# Fitting a nanobody to the charged loops of a bacterial ferredoxin

This site on a bacterial ferredoxin poses an awkward chemical problem. It consists mostly of loops, with acidic side chains interspersed among arginines, histidines and hydrophobic groups. A binder has to cover nonpolar surface without stripping water from charges that it cannot pair. All structures and binding outcomes here are computed predictions, and none comes from an experiment.

The target sequence: MSDWVRVACADEVQAGTPFATTLDDDALLLARLGDDIVALEDLCTHDGSEISGGCIVDGAIECPRHGARFCLRTGEVLSPPAYEGLHVFPVRIEDGAVWVRDDRWD

The starting nanobody (VHH): EVQLVESGGGLVQPGGSLTLSCAASGSISSYAHAAWYRQAPGKKRELVAGIMSFDRTKYMDSVKGRFTISRDNAKNSVYLQMNSLRAEDTAVYYCAAKRAGPNTSAYWGQGTLVTVSS

In the starting model, target W105 is surrounded by binder H33 and A35 from CDR1, Y37 and L47 from the framework, and M52 and K58 from CDR2. Binder F54 lies across the target loop from L43 to G48, while CDR3 reaches target T74, G85, V88, D103 and R104. Each mutant is compared with the working design, meaning the best so far, and its swaps carry forward only if it improves on that design.

## CDR2 and the pocket around target W105

The CDR2 swap F54N is predicted to weaken binding. The phenylalanine covers target L43, T45, H46, D47 and G48, and with asparagine the nanobody cannot be placed reliably. A small polar amide is probably a poor substitute for that broad nonpolar face.

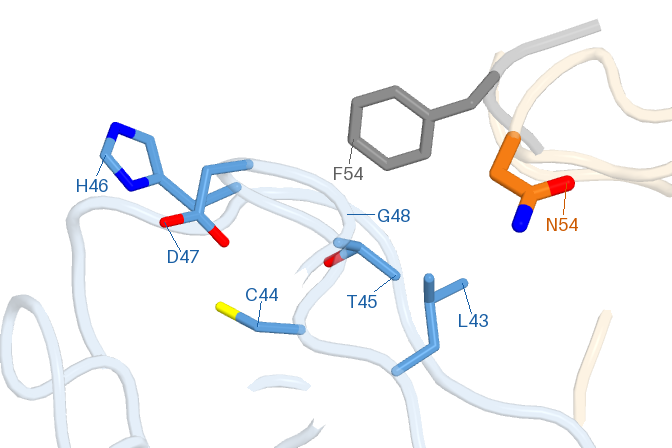
F54N laid onto the earlier pose beside target L43 to G48, with the old side chain gray, the new one orange and target residues blue. Only one of the repeated predictions is pictured each time, with dashes for its possible hydrogen bonds; some don't hold up in repeat predictions, and the text doesn't count them.

M52E, also in CDR2, sharply weakens predicted binding. The methionine rests against target W105, whereas the mutant has no dependable binding geometry. A plausible cause is the cost of removing water from a carboxylate beside the indole ring.

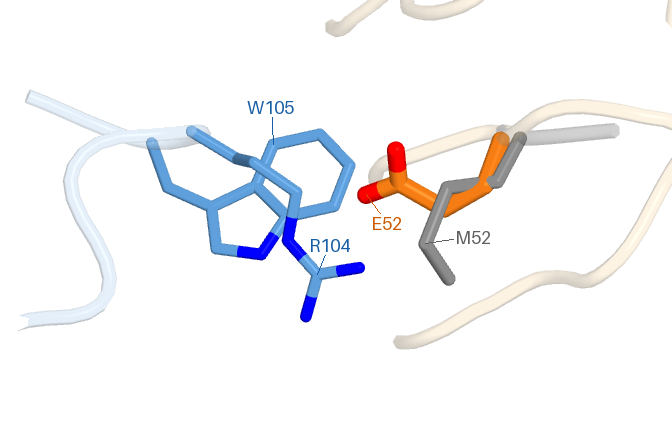
M52E laid onto the earlier pose, with target R104 and W105.

Combining G50M and F54V in CDR2 is expected to weaken binding. Methionine presses against target W105, which the glycine only grazes, and valine misses target H46. The nanobody shifts and finds some new contacts, but binder L47 leaves W105 and binder Y37 loses its hydrogen bond to that residue's backbone. Either pocket crowding or reduced loop coverage could be responsible.

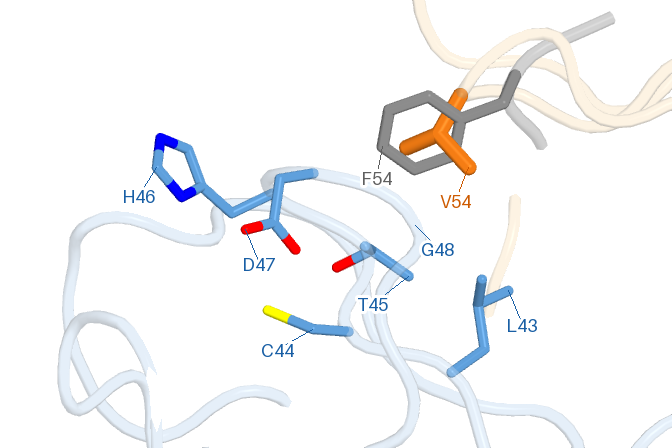
F54V beside the target loop from L43 to G48.

With A35E in CDR1 and K58N in CDR2, predicted binding is far weaker. Both original residues touch target W105, and the mutant's placement is too uncertain to show what replaces them. An acid beside the indole is again suspect, although losing the lysine's long hydrocarbon stem may also matter.

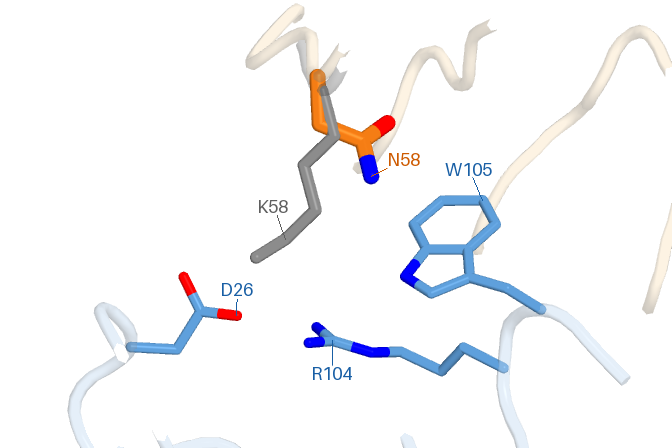
K58N laid onto the earlier pose, with target D26, R104 and W105.

A34G in CDR1 with I51L in CDR2 leaves predicted binding about the same. Both positions only skim target W105, before and after. Binder A100 gains target E84, while binder F54 gives up target T45 and H46, so some rearrangement appears tolerable.

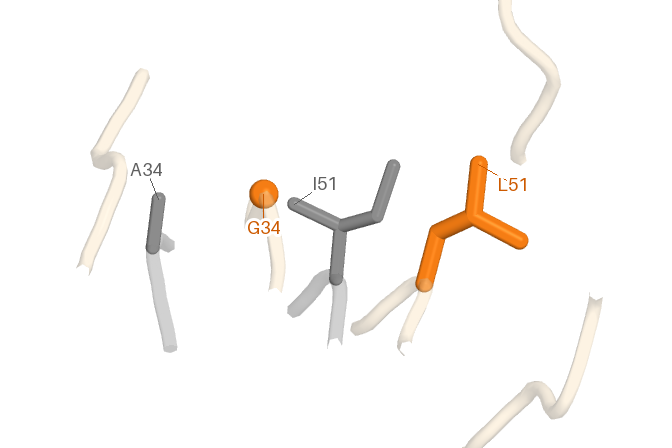
A34G and I51L, with no target residue near enough to draw.

R56W in CDR2 is predicted to weaken binding greatly. The arginine forms a salt bridge with target E41, despite lying near the like charge of target R104, and the mutant yields no trustworthy pose. Tryptophan cannot supply that ion pair, and its rigid bulk may fit this polar spot badly.

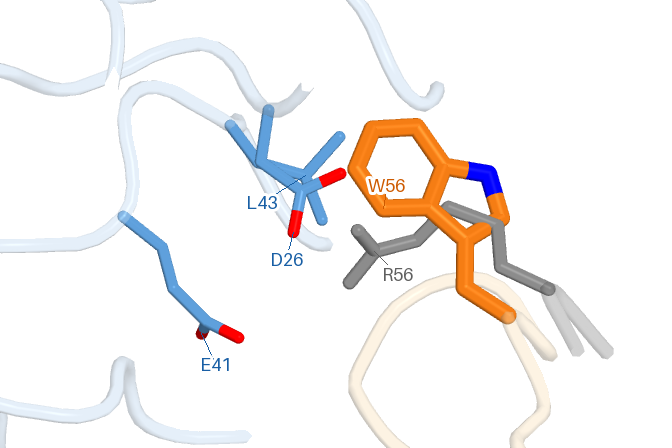
R56W with target D26, E41 and L43.

The CDR2 pair S53Y and R56S weakens modelled binding. Tyrosine settles against target L43 and T45, where serine offers little, but S56 has no lasting contact and binder K58 leaves target W105. The added aromatic surface apparently fails to repay those losses, which include the salt bridge to target E41.

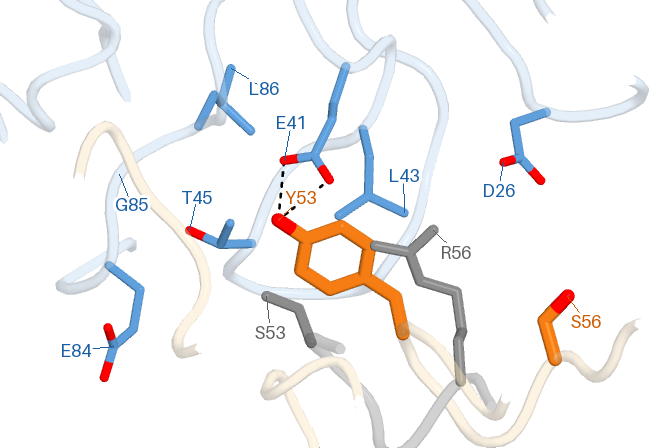
S53Y and R56S with target residues including E41, L43, T45 and E84.

Little changes in predicted binding when A35L in CDR1 accompanies F54L in CDR2. Binder L35 still meets target W105, although binder Y37 trades that residue for target D106. L54 retains only target L43 and T45. This suggests that an aromatic ring at 54 is dispensable, at least alongside L35. The starting sequence remains the working design.

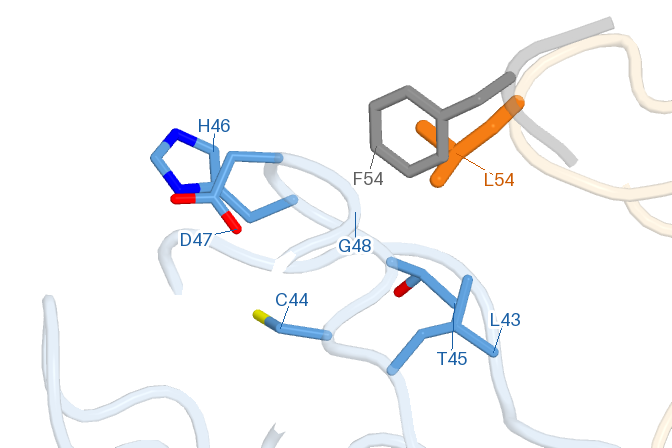
F54L beside the target loop from L43 to G48.

## CDR2 and CDR3 along the charged rim

S53Q in CDR2 together with P102K in CDR3 is predicted to strengthen binding. Glutamine reaches far enough to hydrogen-bond with target E84, while lysine keeps the proline's contact with target V88 and releases T74. Next door, the backbone of binder G101 now hydrogen-bonds to target H87 and the backbone of V88. Removing proline may let the loop settle, but neither swap is tested alone here. Both enter the working design.

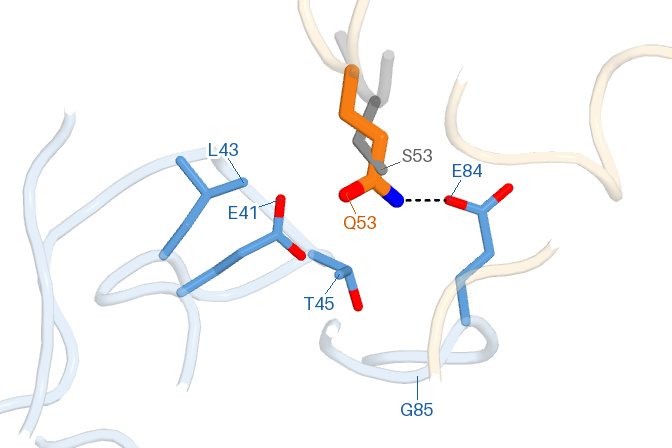
S53Q with target E41, L43, T45, E84 and G85.

A large loss of predicted binding follows G50Y and M52L in CDR2. Tyrosine engages target W105 where glycine leaves room, position 52 moves from W105 to target R104, and binder K58 also loses the indole. As with G50M, bulk at 50 may displace other pocket residues, although both mutants carry a second swap.

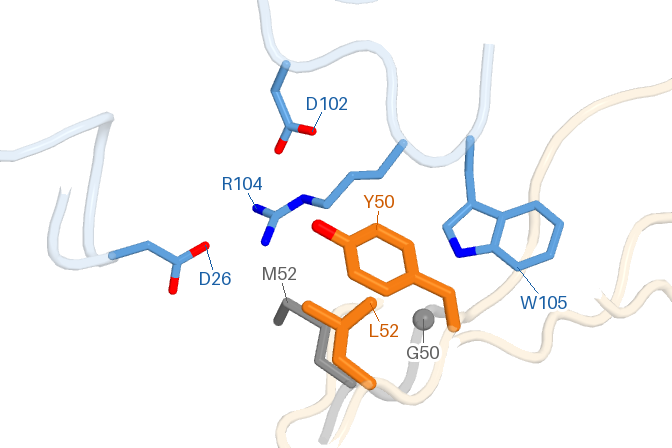
G50Y and M52L with target D26, D102, R104 and W105.

M52R in CDR2 plus K98R in CDR3 strengthens predicted binding. R52 preserves the contact with target W105 and adds a salt bridge to target D26, despite the nearby positive charge of target R104. R98 stays against R104 and hydrogen-bonds to its backbone, while binder Y37 gains a bond to the backbone of target D106. Arginine plausibly suits 52 because it offers a nonpolar stem for the indole and a positive tip for the acid, a combination that glutamate and leucine lack. The gain belongs to the pair, and both swaps are kept.

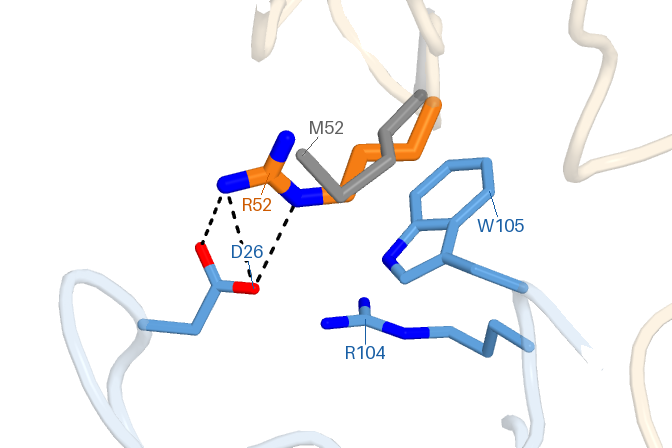
M52R with target D26, R104 and W105.

## CDR1 and the surface around target H87

S30R in CDR1 makes no appreciable difference to predicted binding. The serine only brushes target E84, and arginine finds no stable partner. An opposite charge in the neighborhood seems to be worth little unless the side chains actually meet.

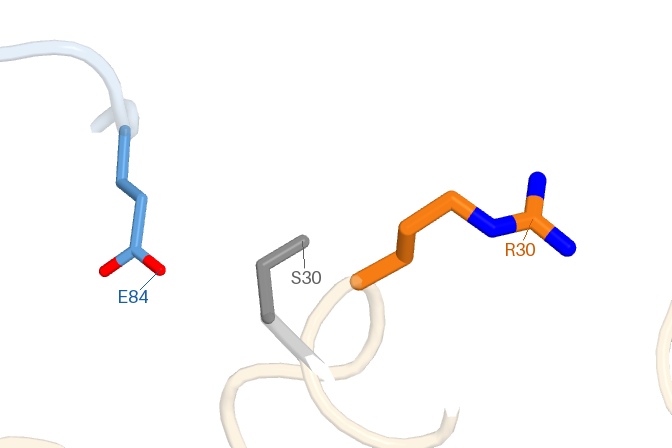
S30R with target E84.

H33F, alone in CDR1, is predicted to strengthen binding. Phenylalanine keeps the histidine's contacts with target H87, R104 and W105 and also reaches E41. Binder R56 gives up a salt bridge, by this stage with target D26, and hydrogen-bonds to the backbone of target G48. Binder Q53 loses its bond to target E84. The slightly larger, less polar ring probably fills this space better and costs less to bury. F33 joins the working design.

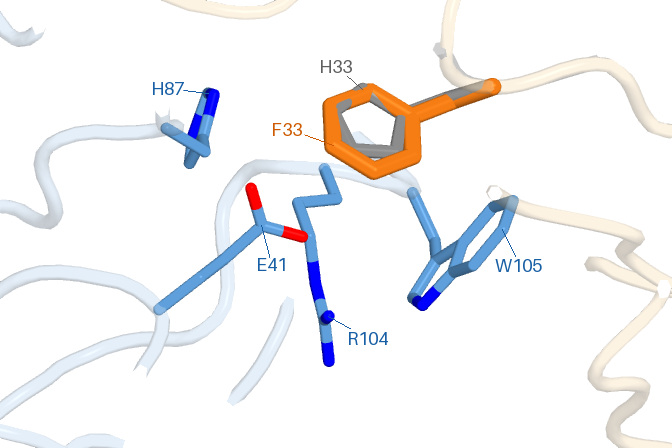
H33F among target E41, H87, R104 and W105.

Pairing A34L in CDR1 with the CDR3 reversion K102P leaves expected binding essentially level. Position 34 remains marginal to target W105, and proline recovers target T74 while keeping V88. Binder R98 gains a hydrogen bond to the backbone of target D106 as binder R56 loses its bond to target G48. Lysine at 102 therefore looks unnecessary in this setting, though the working design retains it.

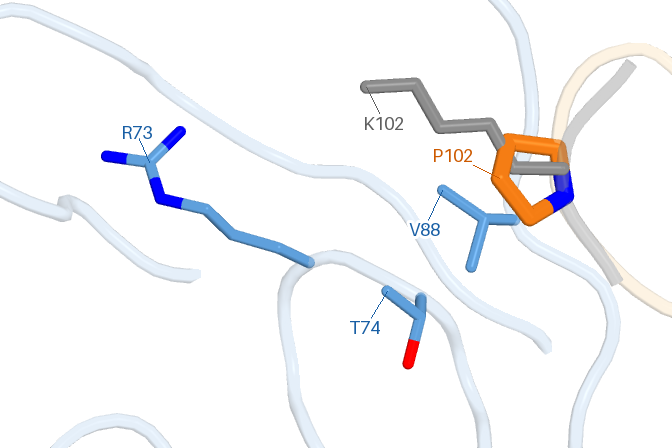
K102P with target R73, T74 and V88.

F33W in CDR1 with R56S in CDR2 is predicted to weaken binding severely. Tryptophan touches the same target residues as phenylalanine, but serine loses the bond to target G48 and scarcely reaches D26. Binder R52 also switches its salt bridge from target D26 to E41. The result fits the earlier losses on replacing R56, although an oversized ring at 33 could contribute.

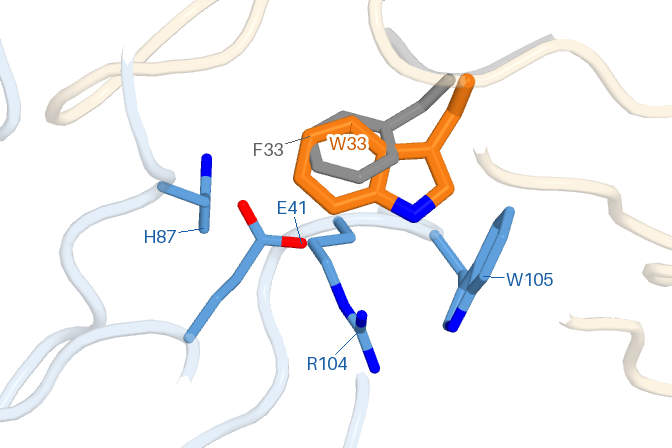
F33W among target E41, H87, R104 and W105.

Predicted binding falls steeply with G101R in CDR3. The glycine's backbone hydrogen bonds to target H87 and V88 give way to an arginine contact with target E76. Binder K102 now bonds to the backbone of target T74, and binder R52 leaves target W105. Glycine probably permits a close approach or a backbone shape that arginine cannot reproduce.

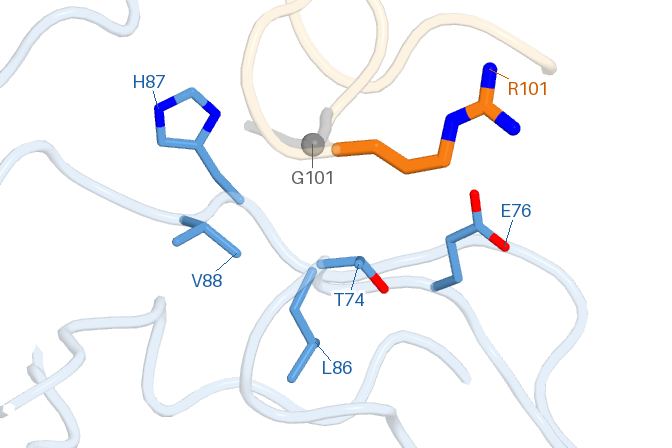
G101R with target T74, E76, L86, H87 and V88.

## Binder positions 33 and 53, near target E41 and L43

The CDR1 reversion F33H, combined with Q53L in CDR2, greatly weakens computed binding. Histidine loses target E41, position 53 moves from target L43 to T45, and binder A100 slips from target H87 to L86. Undoing H33F is a likely contributor, but these modest contact changes do not explain the size of the drop.

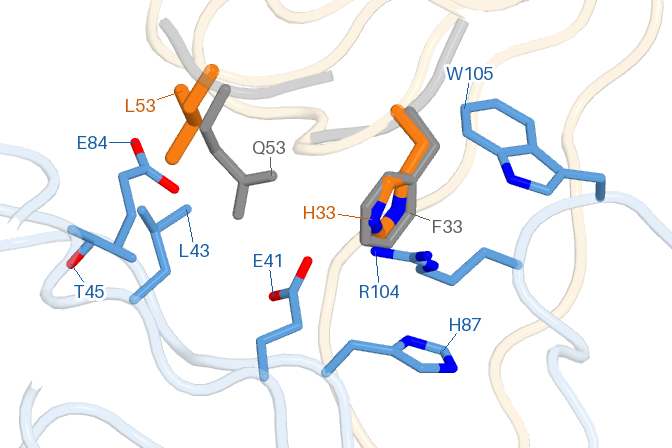
F33H and Q53L with target residues including E41, L43, T45, H87 and W105.

F33H with the binder's CDR3 swap S105I is predicted to weaken binding. Binder position 105 makes no persistent contact as either residue. Histidine again loses target E41, and binder R56 loses its bond to target G48, even as binder Q53 regains its bond to target E84. This largely mirrors H33F, pointing to position 33 as the likelier cause.

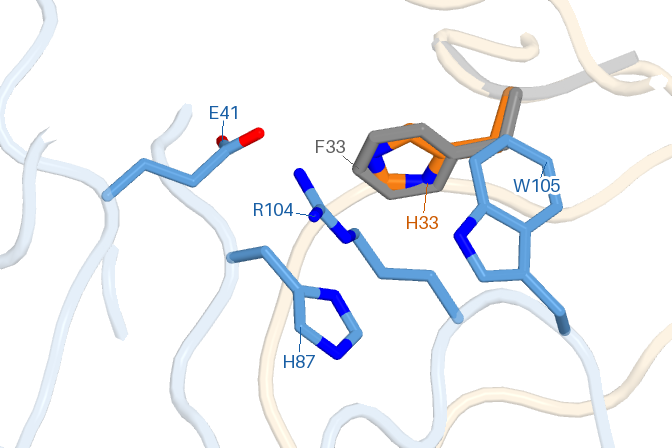
F33H among target E41, H87, R104 and W105.

Q53L by itself in CDR2 has a roughly neutral effect on predicted binding. Leucine contacts target T45 in place of L43, and binder R52 gains a salt bridge with target E41. Since leucine is tolerated alongside F33, the large loss in the earlier pair probably comes from F33H or from the combination.

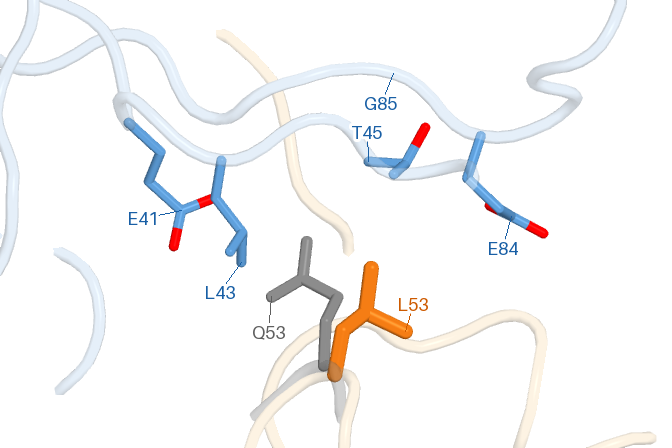
Q53L with target E41, L43, T45, E84 and G85.

## The whole interface

The best design overall carries H33F, M52R, S53Q, K98R and P102K. It is predicted to bind far more strongly than the start, and its interface is modelled with confidence.

Its sequence: EVQLVESGGGLVQPGGSLTLSCAASGSISSYAFAAWYRQAPGKKRELVAGIRQFDRTKYMDSVKGRFTISRDNAKNSVYLQMNSLRAEDTAVYYCAARRAGKNTSAYWGQGTLVTVSS

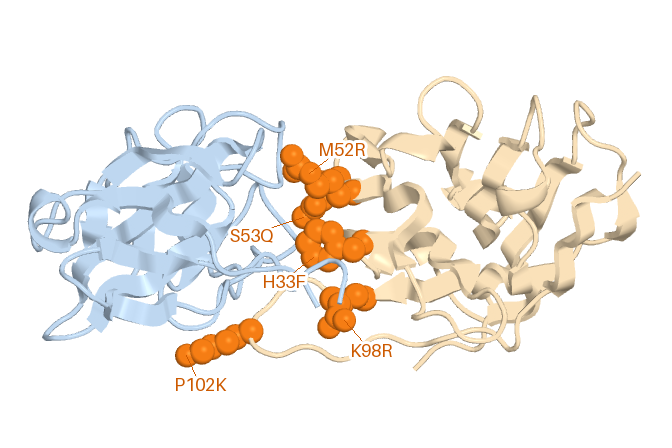
The final complex, with the target pale blue, the binder pale orange and side chains that differ from the start as orange spheres.

The predictions favor a binder that encloses target W105 with rings and hydrocarbon stems, supplied here by F33, A35, Y37, L47, R52 and K58. Phenylalanine at 33 is the one improvement isolated by a single swap. Around that pocket, they favor arginines at binder 52, 56 and 98, which reach target D26 and the backbone of target G48, D103 and R104, though R52 and R98 are supported only as a pair.

Farther out, they favor a sizeable hydrophobic side chain at binder 54 to cover target L43 and T45, and glycine at binder 101 for backbone hydrogen bonds to target H87 and V88. Binder positions 30, 34, 51, 53 and 102 appear more forgiving.

The predictions argue against an acid at 52, a small polar residue at 54, replacing R56, or a bulky side chain at 101. On the less direct evidence of paired swaps, they also discourage an acid at 35 and bulk at 50, both beside the target's tryptophan.